User: The target is a PadR-family transcription regulator domain: MTFNTGAALLDAVVLAVVSKEGTYGYKITQDVRSIVEVSESTLYPVLRRLQKDSCLETYDMEFAGRNRRYYKITPNGMIRLDGYRREWKLYRKNIEHVLFGEN

The starting binder is a 65-residue minibinder: SAELQAKIDEAIRLLIERGQERELRKFLRHIRGALGAGDEELGETIVNYVLDMIYEEIEADRAAQ

Computed backbone of the complex, before any changes:
Amino acid sequence: MTFNTGAALLDAVVLAVVSKEGTYGYKITQDVRSIVEVSESTLYPVLRRLQKDSCLETYDMEFAGRNRRYYKITPNGMIRLDGYRREWKLYRKNIEHVLFGEN
Amino acid sequence: SAELQAKIDEAIRLLIERGQERELRKFLRHIRGALGAGDEELGETIVNYVLDMIYEEIEADRAAQ
């Protein structure tokens, strides 16, 4: 898996948010937007792609008399998230080396 | 699907009732794009997001009364 600072970062952040607790799409988007400056229209394809890739799955639960769609991370999603975490550690170390110099 | 269309109709109705013309135009643009591409799951993603947003706004308004 090759890390890409744009698309891979959004995928990793979304997976990390959902991995903490299964939740609904509006909540996921609000949580992600509190960290990364992106529009909701940018995040719709991310959620759709991660679902299509079987990294997220959906289920419906009743909430306030309505069915609400929740997302939860799958085992495949956890594997992908762990991969992103490893790539981020290498990426972060290299960037920090340049920005702050060698230790 | 009939369920997706019912959700779309509900979102439109609520946005009109609440006078949210900018949100309505934005929703229509996004949902038309998804359906025009034949991607019903993307359409579900969009409409569920918008309905969640609307209902949370409604609950926030009630809590402020």
């Amino acid at each position: 898996m090759t890390f890409n600072t744009g698309a891979a970062l959004l995928d990793a952040v979304v997976l990390a948010v959902v991995s903490k607790e299964g939740t609904y799409g509006y909540k996921i988007t609000q949580d992600v937007r509190s960290i990364v400056e992106v529009s909701e229209s940018t995040l719709y394809p991310v959620l759709r792609r991660l679902q299509k890739d079987s990294c997220l799955e959906t289920y419906d639960m009743e909430f306030a008399g309505r069915n609400r769609r929740y997302y939860k991370i799958t085992p495949n999603g956890m594997i992908r998230l762990d991969g992103y975490r490893r790539e981020w550690k290498l990426y972060r170390k290299n960037i920090e080396h340049v920005l702050f110099g060698e230790n | 699907s009939a369920e997706l269309q019912a959700k779309i109709d509900e979102a439109i109705r609520l946005l009109i009732e609440r006078g949210q013309e900018r949100e309505l135009r934005k929703f229509l643009r996004h949902i038309r794009g998804a359906l025009g591409a034949g991607d019903e799951e993307l359409g579900e993603t969009i409409v569920n997001y918008v309905l969640d947003m609307i209902y949370e706004e409604i609950e926030a308004d009630r809590a402020a009364q």

Where do they meet?

Model: The binder, mainly through its third helix, lies against target helices bearing Tyr26, Tyr44, Leu47 and Arg48, with loop residue Tyr24 and strand residues Arg66, Arg68 and Arg69 alongside. All structures and effects on binding here are a prediction model's best guesses, not measurements. Each mutant is compared with the reference, the best design so far.

User: Binder Tyr49, in helix 3, rests against target Tyr26, Thr29, Glu40 and Tyr44. Do you expect p.Tyr49Arg to push affinity up or down?

Model: Down, and a long way, by prediction. The mutant has no reliable placement on the target. A long, positively charged side chain probably suits this partly aromatic patch poorly, despite the nearby Glu40.

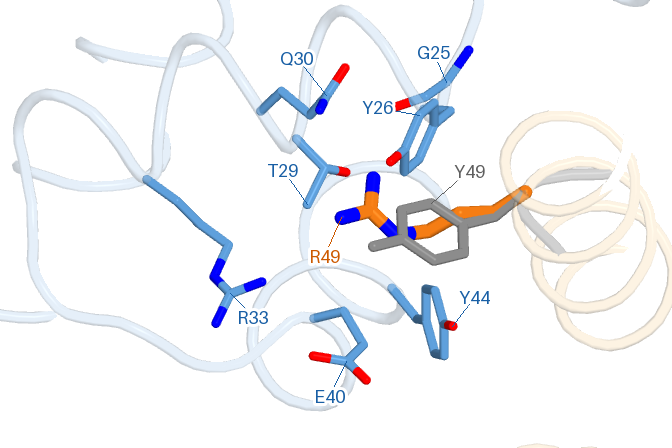
Edit p.Tyr49Arg overlaid on the reference pose near target Tyr26, Thr29, Glu40 and Tyr44, with the old side chain gray, the new one orange and target residues blue. Only one of the repeated predictions is pictured each time, with dashes for its possible hydrogen bonds; a bond that most other predictions lack is treated as absent in the text.

User: Binder Thr45, in helix 3, contacts target Tyr44 and Leu47. Does p.Thr45Ile strengthen or weaken the modelled complex?

Model: It strengthens it greatly in the model, and this mutant becomes the reference. Ile45 keeps those contacts and reaches target Arg48. Trading a hydroxyl for more hydrocarbon likely fills this greasy spot better.

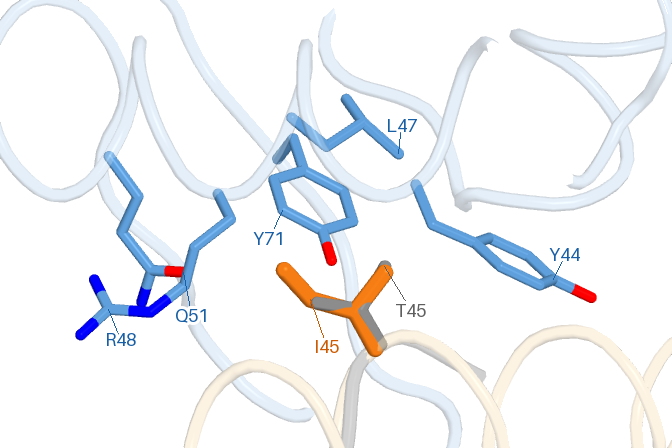
Edit p.Thr45Ile with target Tyr44, Leu47 and Arg48.

User: Binder Glu44, in helix 3, forms a salt bridge with target Arg69. Does p.Glu44Arg weaken the interaction?

Model: No, the predicted interaction is essentially unaffected, so Glu44 stays. The bridge gives way to neighbouring positive charges, while binder Lys7 no longer sits near Arg69. The bridge apparently contributes little.

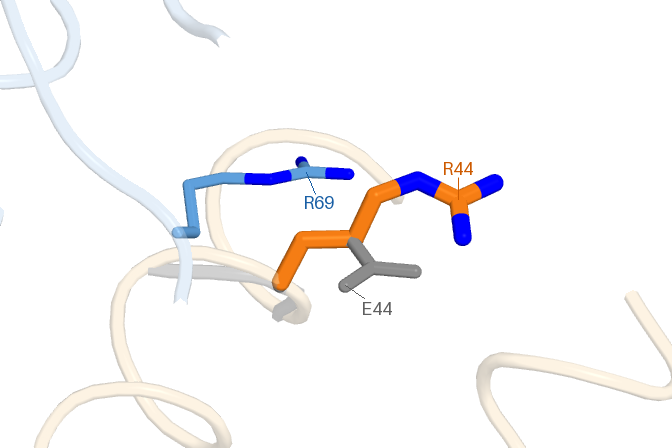
Edit p.Glu44Arg with target Arg69.

User: Binder Ile45 nestles against target Tyr44, Leu47 and Arg48. After p.Ile45Phe, does the binder bind more or less avidly?

Model: Far less avidly, the prediction suggests. Phe45 retains Tyr44 and Leu47 but loses Arg48, and binder His30 parts from target Ser41. The ring may be too bulky, shifting the binder.

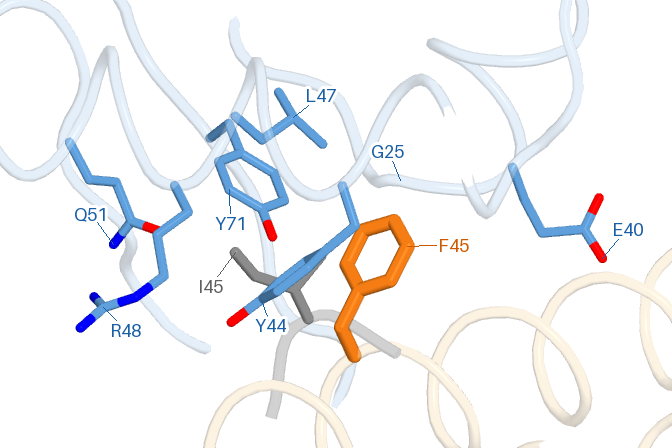
Edit p.Ile45Phe with target Tyr44, Leu47 and Arg48.

User: Binder Tyr55, late in helix 3, leans on target Arg66. What's your view: does p.Tyr55Gln move affinity up or down?

Model: Neither direction, as computed. Gln55 contacts target Phe63 instead, so the ring's contact with Arg66 seems dispensable. The reference keeps Tyr55.

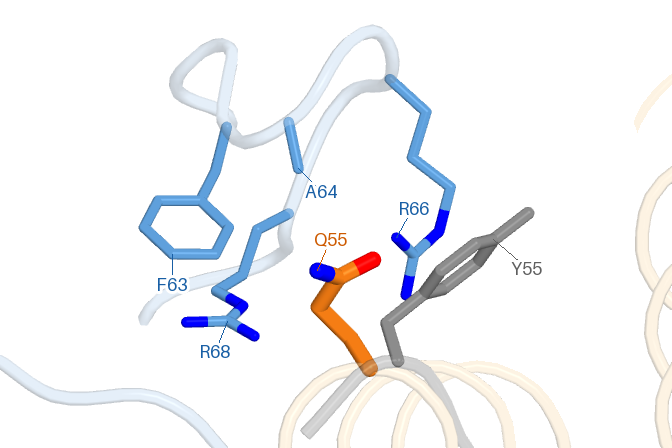
Edit p.Tyr55Gln with target Phe63 and Arg66.

User: Binder Val50, in helix 3, only grazes target Tyr44. Does p.Val50Ile strengthen or weaken the complex?

Model: It is predicted to do neither, and Val50 stays. Isoleucine also just brushes Tyr44, so its extra carbon probably finds little to cover.

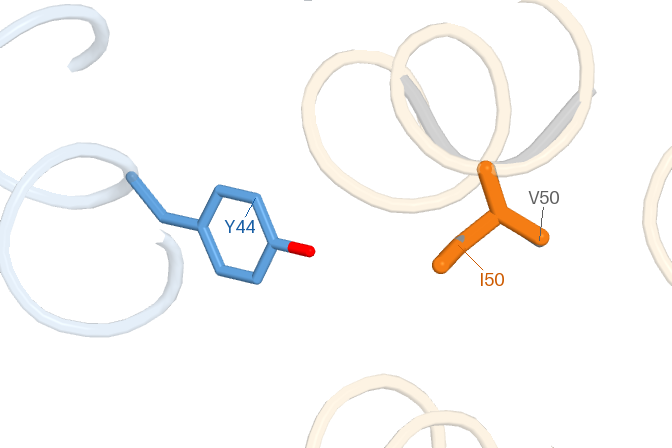
Edit p.Val50Ile with target Tyr44.

User: Binder Asp52, in helix 3, touches target Tyr24 and Tyr26 and forms a salt bridge with Arg68. Does p.Asp52Met weaken the interaction?

Model: Yes, it weakens the predicted interaction severely. The model cannot settle on a bound arrangement. Methionine is longer and uncharged, and presumably cannot replace a carboxylate beside the target's arginines.

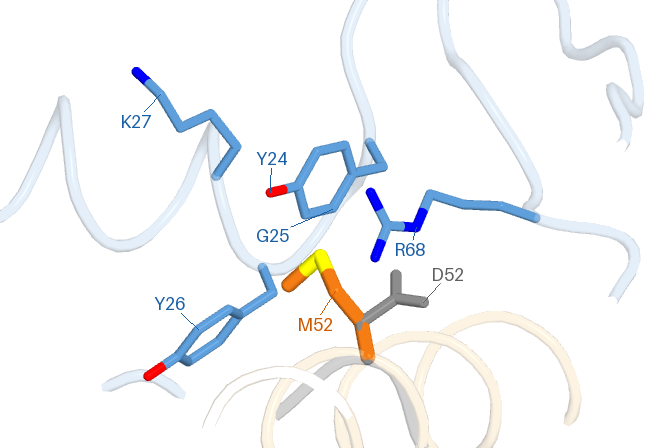
Edit p.Asp52Met superimposed on the reference pose near target Tyr24, Tyr26 and Arg68.

User: Binder Asp39, in the loop before helix 3, lies against target Arg48 in a salt bridge. With p.Asp39His, is binding more or less avid?

Model: Much less avid, by prediction, with no trustworthy docking. Mostly neutral histidine would give up the charge pairing, though a change in the loop's shape could also contribute.

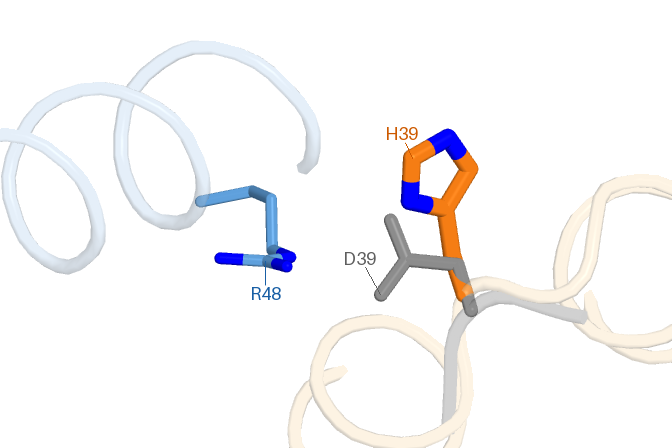
Edit p.Asp39His overlaid on the reference pose near target Arg48.

User: Back to binder Asp52, among target Tyr24, Tyr26 and Arg68. I'd welcome your opinion on whether p.Asp52Ile pushes affinity up or down.

Model: Sharply down, in the model. The binder's position becomes uncertain. A shorter, branched hydrophobe does no better than methionine, suggesting that nonpolar packing cannot stand in for the acid.

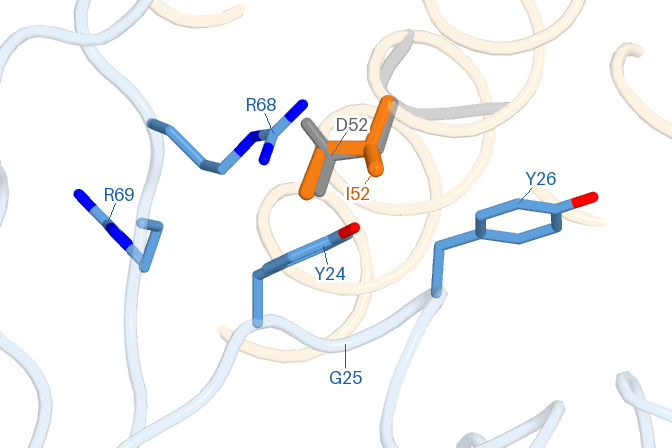
Edit p.Asp52Ile superimposed on the reference pose near target Tyr24, Tyr26 and Arg68.

User: Binder Tyr49 still spans target Tyr26, Thr29, Glu40 and Tyr44. Does p.Tyr49Asn strengthen or weaken the complex?

Model: Neither, as modelled, so Tyr49 remains. Asn49 holds on to Tyr26 and Tyr44 while giving up Thr29 and Glu40. The ring appears optional, and arginine's trouble was more likely its charge or length.

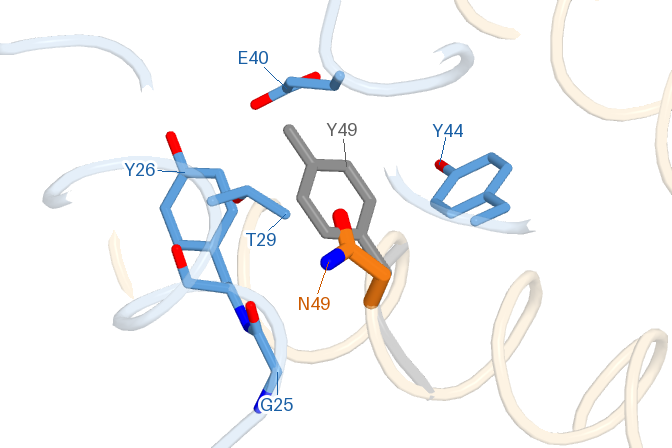
Edit p.Tyr49Asn with target Tyr26, Thr29, Glu40 and Tyr44.

User: Does p.Asp52Ser, replacing the binder acid that meets target Tyr24, Tyr26 and Arg68, weaken the interaction?

Model: Yes, the expected weakening is drastic. No convincing complex emerges. Since small, polar serine fares like the hydrophobes, the carboxylate itself is probably what matters.

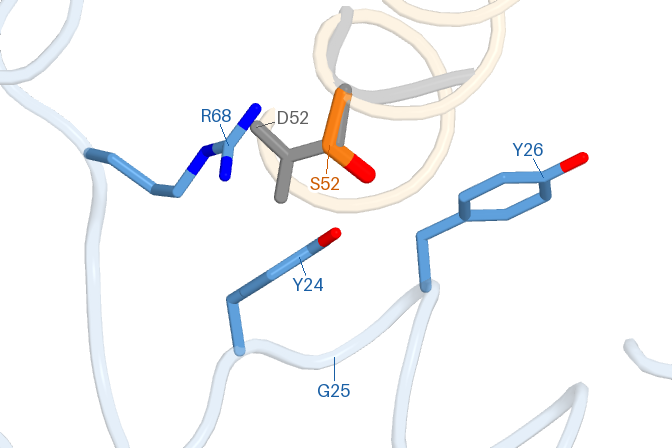
Edit p.Asp52Ser overlaid on the reference pose near target Tyr24, Tyr26 and Arg68.

User: Binder Leu42, early in helix 3, sits against target Tyr44 and Arg48. After p.Leu42Lys, is the target bound more or less avidly?

Model: Less avidly, the model indicates. Lys42 only skims those residues. It likely forfeits leucine's compact nonpolar packing while bringing positive charge toward Arg48.

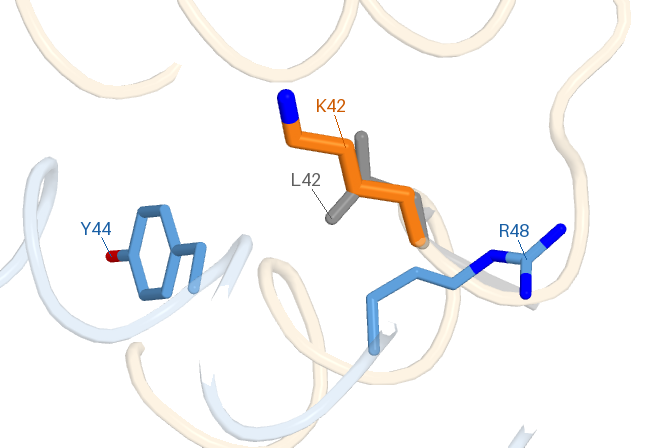
Edit p.Leu42Lys with target Tyr44 and Arg48.

User: Binder Tyr55 rests on target Arg66. Would you say p.Tyr55Glu sends affinity up or down?

Model: Neither way, by prediction, and the edit is not kept. Glu55 forms salt bridges with target Arg66 and Arg68, and Arg66 also gains a contact with binder Leu51 and a bridge to Asp52. Water competing for these charges might explain why they bring no gain.

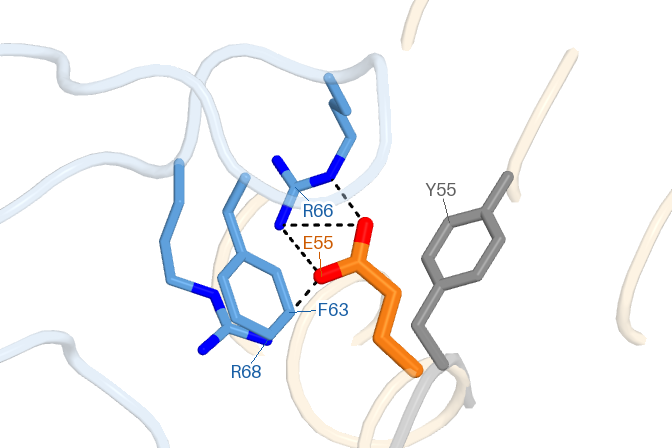
Edit p.Tyr55Glu with target Arg66 and Arg68.

User: In the reference, binder Asn48 of helix 3 makes only glancing contact with target Arg69. Does p.Asn48Asp strengthen or weaken the complex?

Model: It does neither in the prediction, so Asn48 stays. The aspartate remains at the fringe of Arg69, apparently too poorly placed for a salt bridge.

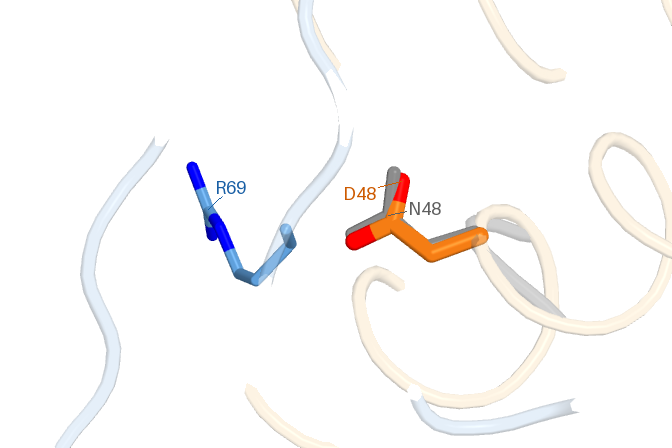
Edit p.Asn48Asp with target Arg69.

User: Binder Ile45 contacts target Tyr44, Leu47 and Arg48. Does p.Ile45Ala weaken the interaction?

Model: Yes, the computed interaction is far weaker. Ala45 merely brushes target Tyr44 and Tyr71, probably leaving a gap. Alongside threonine and phenylalanine, this suggests a spot selective for both size and nonpolar character.

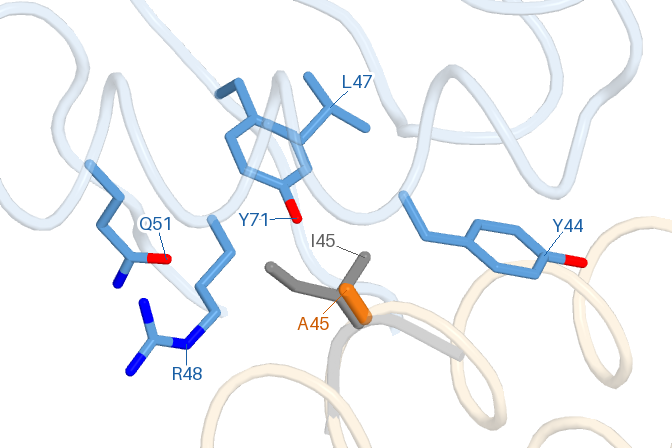
Edit p.Ile45Ala with target Tyr44, Leu47, Arg48 and Tyr71.

User: Binder Glu41, near the start of helix 3, touches target Arg48, hydrogen-bonds to Gln51 and pairs with Arg69. Does p.Glu41Asp make binding more or less avid?

Model: Apparently neither; predicted binding looks unchanged, and Glu41 stays. The shorter acid loses Gln51 and Arg69 but forms a salt bridge with Arg48, which may compensate.

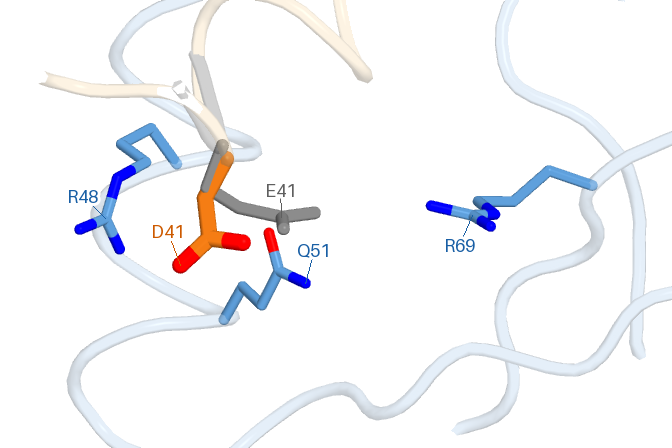
Edit p.Glu41Asp with target Arg48, Gln51 and Arg69.

User: Binder Tyr49 lies against target Tyr26, Thr29, Glu40 and Tyr44. In your opinion, does p.Tyr49Ile push affinity up or down?

Model: Up, the model says, making this mutant the reference. Ile49 keeps Tyr26, Thr29 and Tyr44, leaves Glu40 and reaches Gly25. Binder Asp52 gains a hydrogen bond to the target's Tyr26 backbone but loses its bridge to Arg68, and binder Lys26 loses its bridge to target Glu40. A compact hydrophobe plausibly lets the helix settle closer while packing better than asparagine.

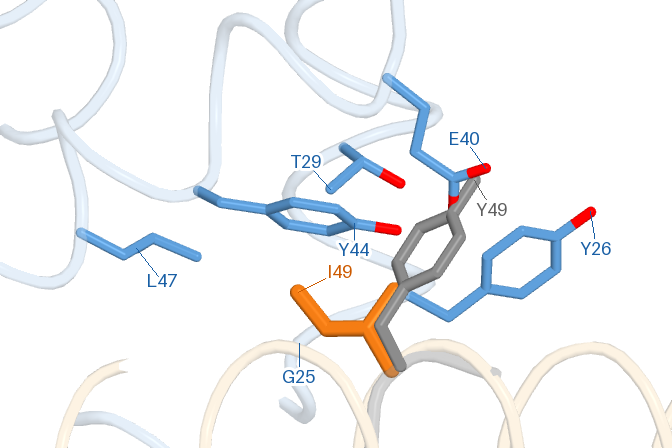
Edit p.Tyr49Ile with target Gly25, Tyr26, Thr29, Glu40 and Tyr44.

User: Binder Ile46, in helix 3, presses on target Tyr44. Does p.Ile46Leu strengthen or weaken the complex?

Model: It weakens the predicted complex. Leu46 still contacts Tyr44, but binder His30, in helix 2, no longer does. The different branching may disturb how the helices fit around that ring.

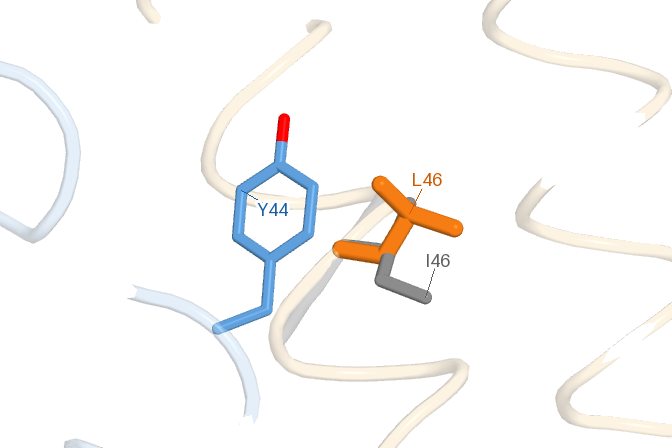
Edit p.Ile46Leu with target Tyr44.

User: Which design comes out best overall?

Model: The one carrying p.Thr45Ile and p.Tyr49Ile, which has a confidently modelled interface and is predicted to bind far better than the start.

Its sequence is: SAELQAKIDEAIRLLIERGQERELRKFLRHIRGALGAGDEELGEIIVNIVLDMIYEEIEADRAAQ

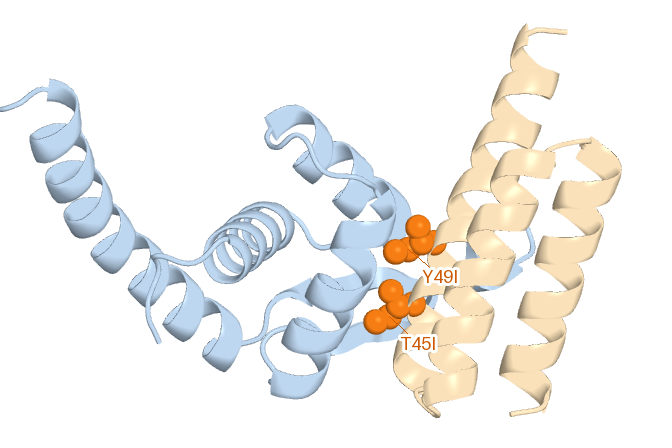
The whole final complex, with the target pale blue, the binder pale orange and the side chains that differ from the start as orange spheres.

User: So what does this target want from a binder?

Model: The predictions favor a snug aliphatic cluster around target Tyr44, made of binder Leu42, Ile45, Ile46 and Ile49. Position 45 does best with a medium, branched hydrophobe, and position 49 with a compact nonpolar side chain that also reaches target Gly25 and Tyr26.

They also favor aspartates flanking that cluster. Binder Asp39 pairs with target Arg48, while Asp52, in the best design, bonds to the target's Tyr26 backbone and pairs with Arg66. Binder positions 41, 44, 48, 50 and 55 tolerate the edits tried, and extra salt bridges at 55 bring no predicted benefit.

The changes to avoid, by these predictions, are removing either flanking aspartate, placing positive charge at 42 or 49, shrinking 45 or making it aromatic, and swapping Ile46 for leucine.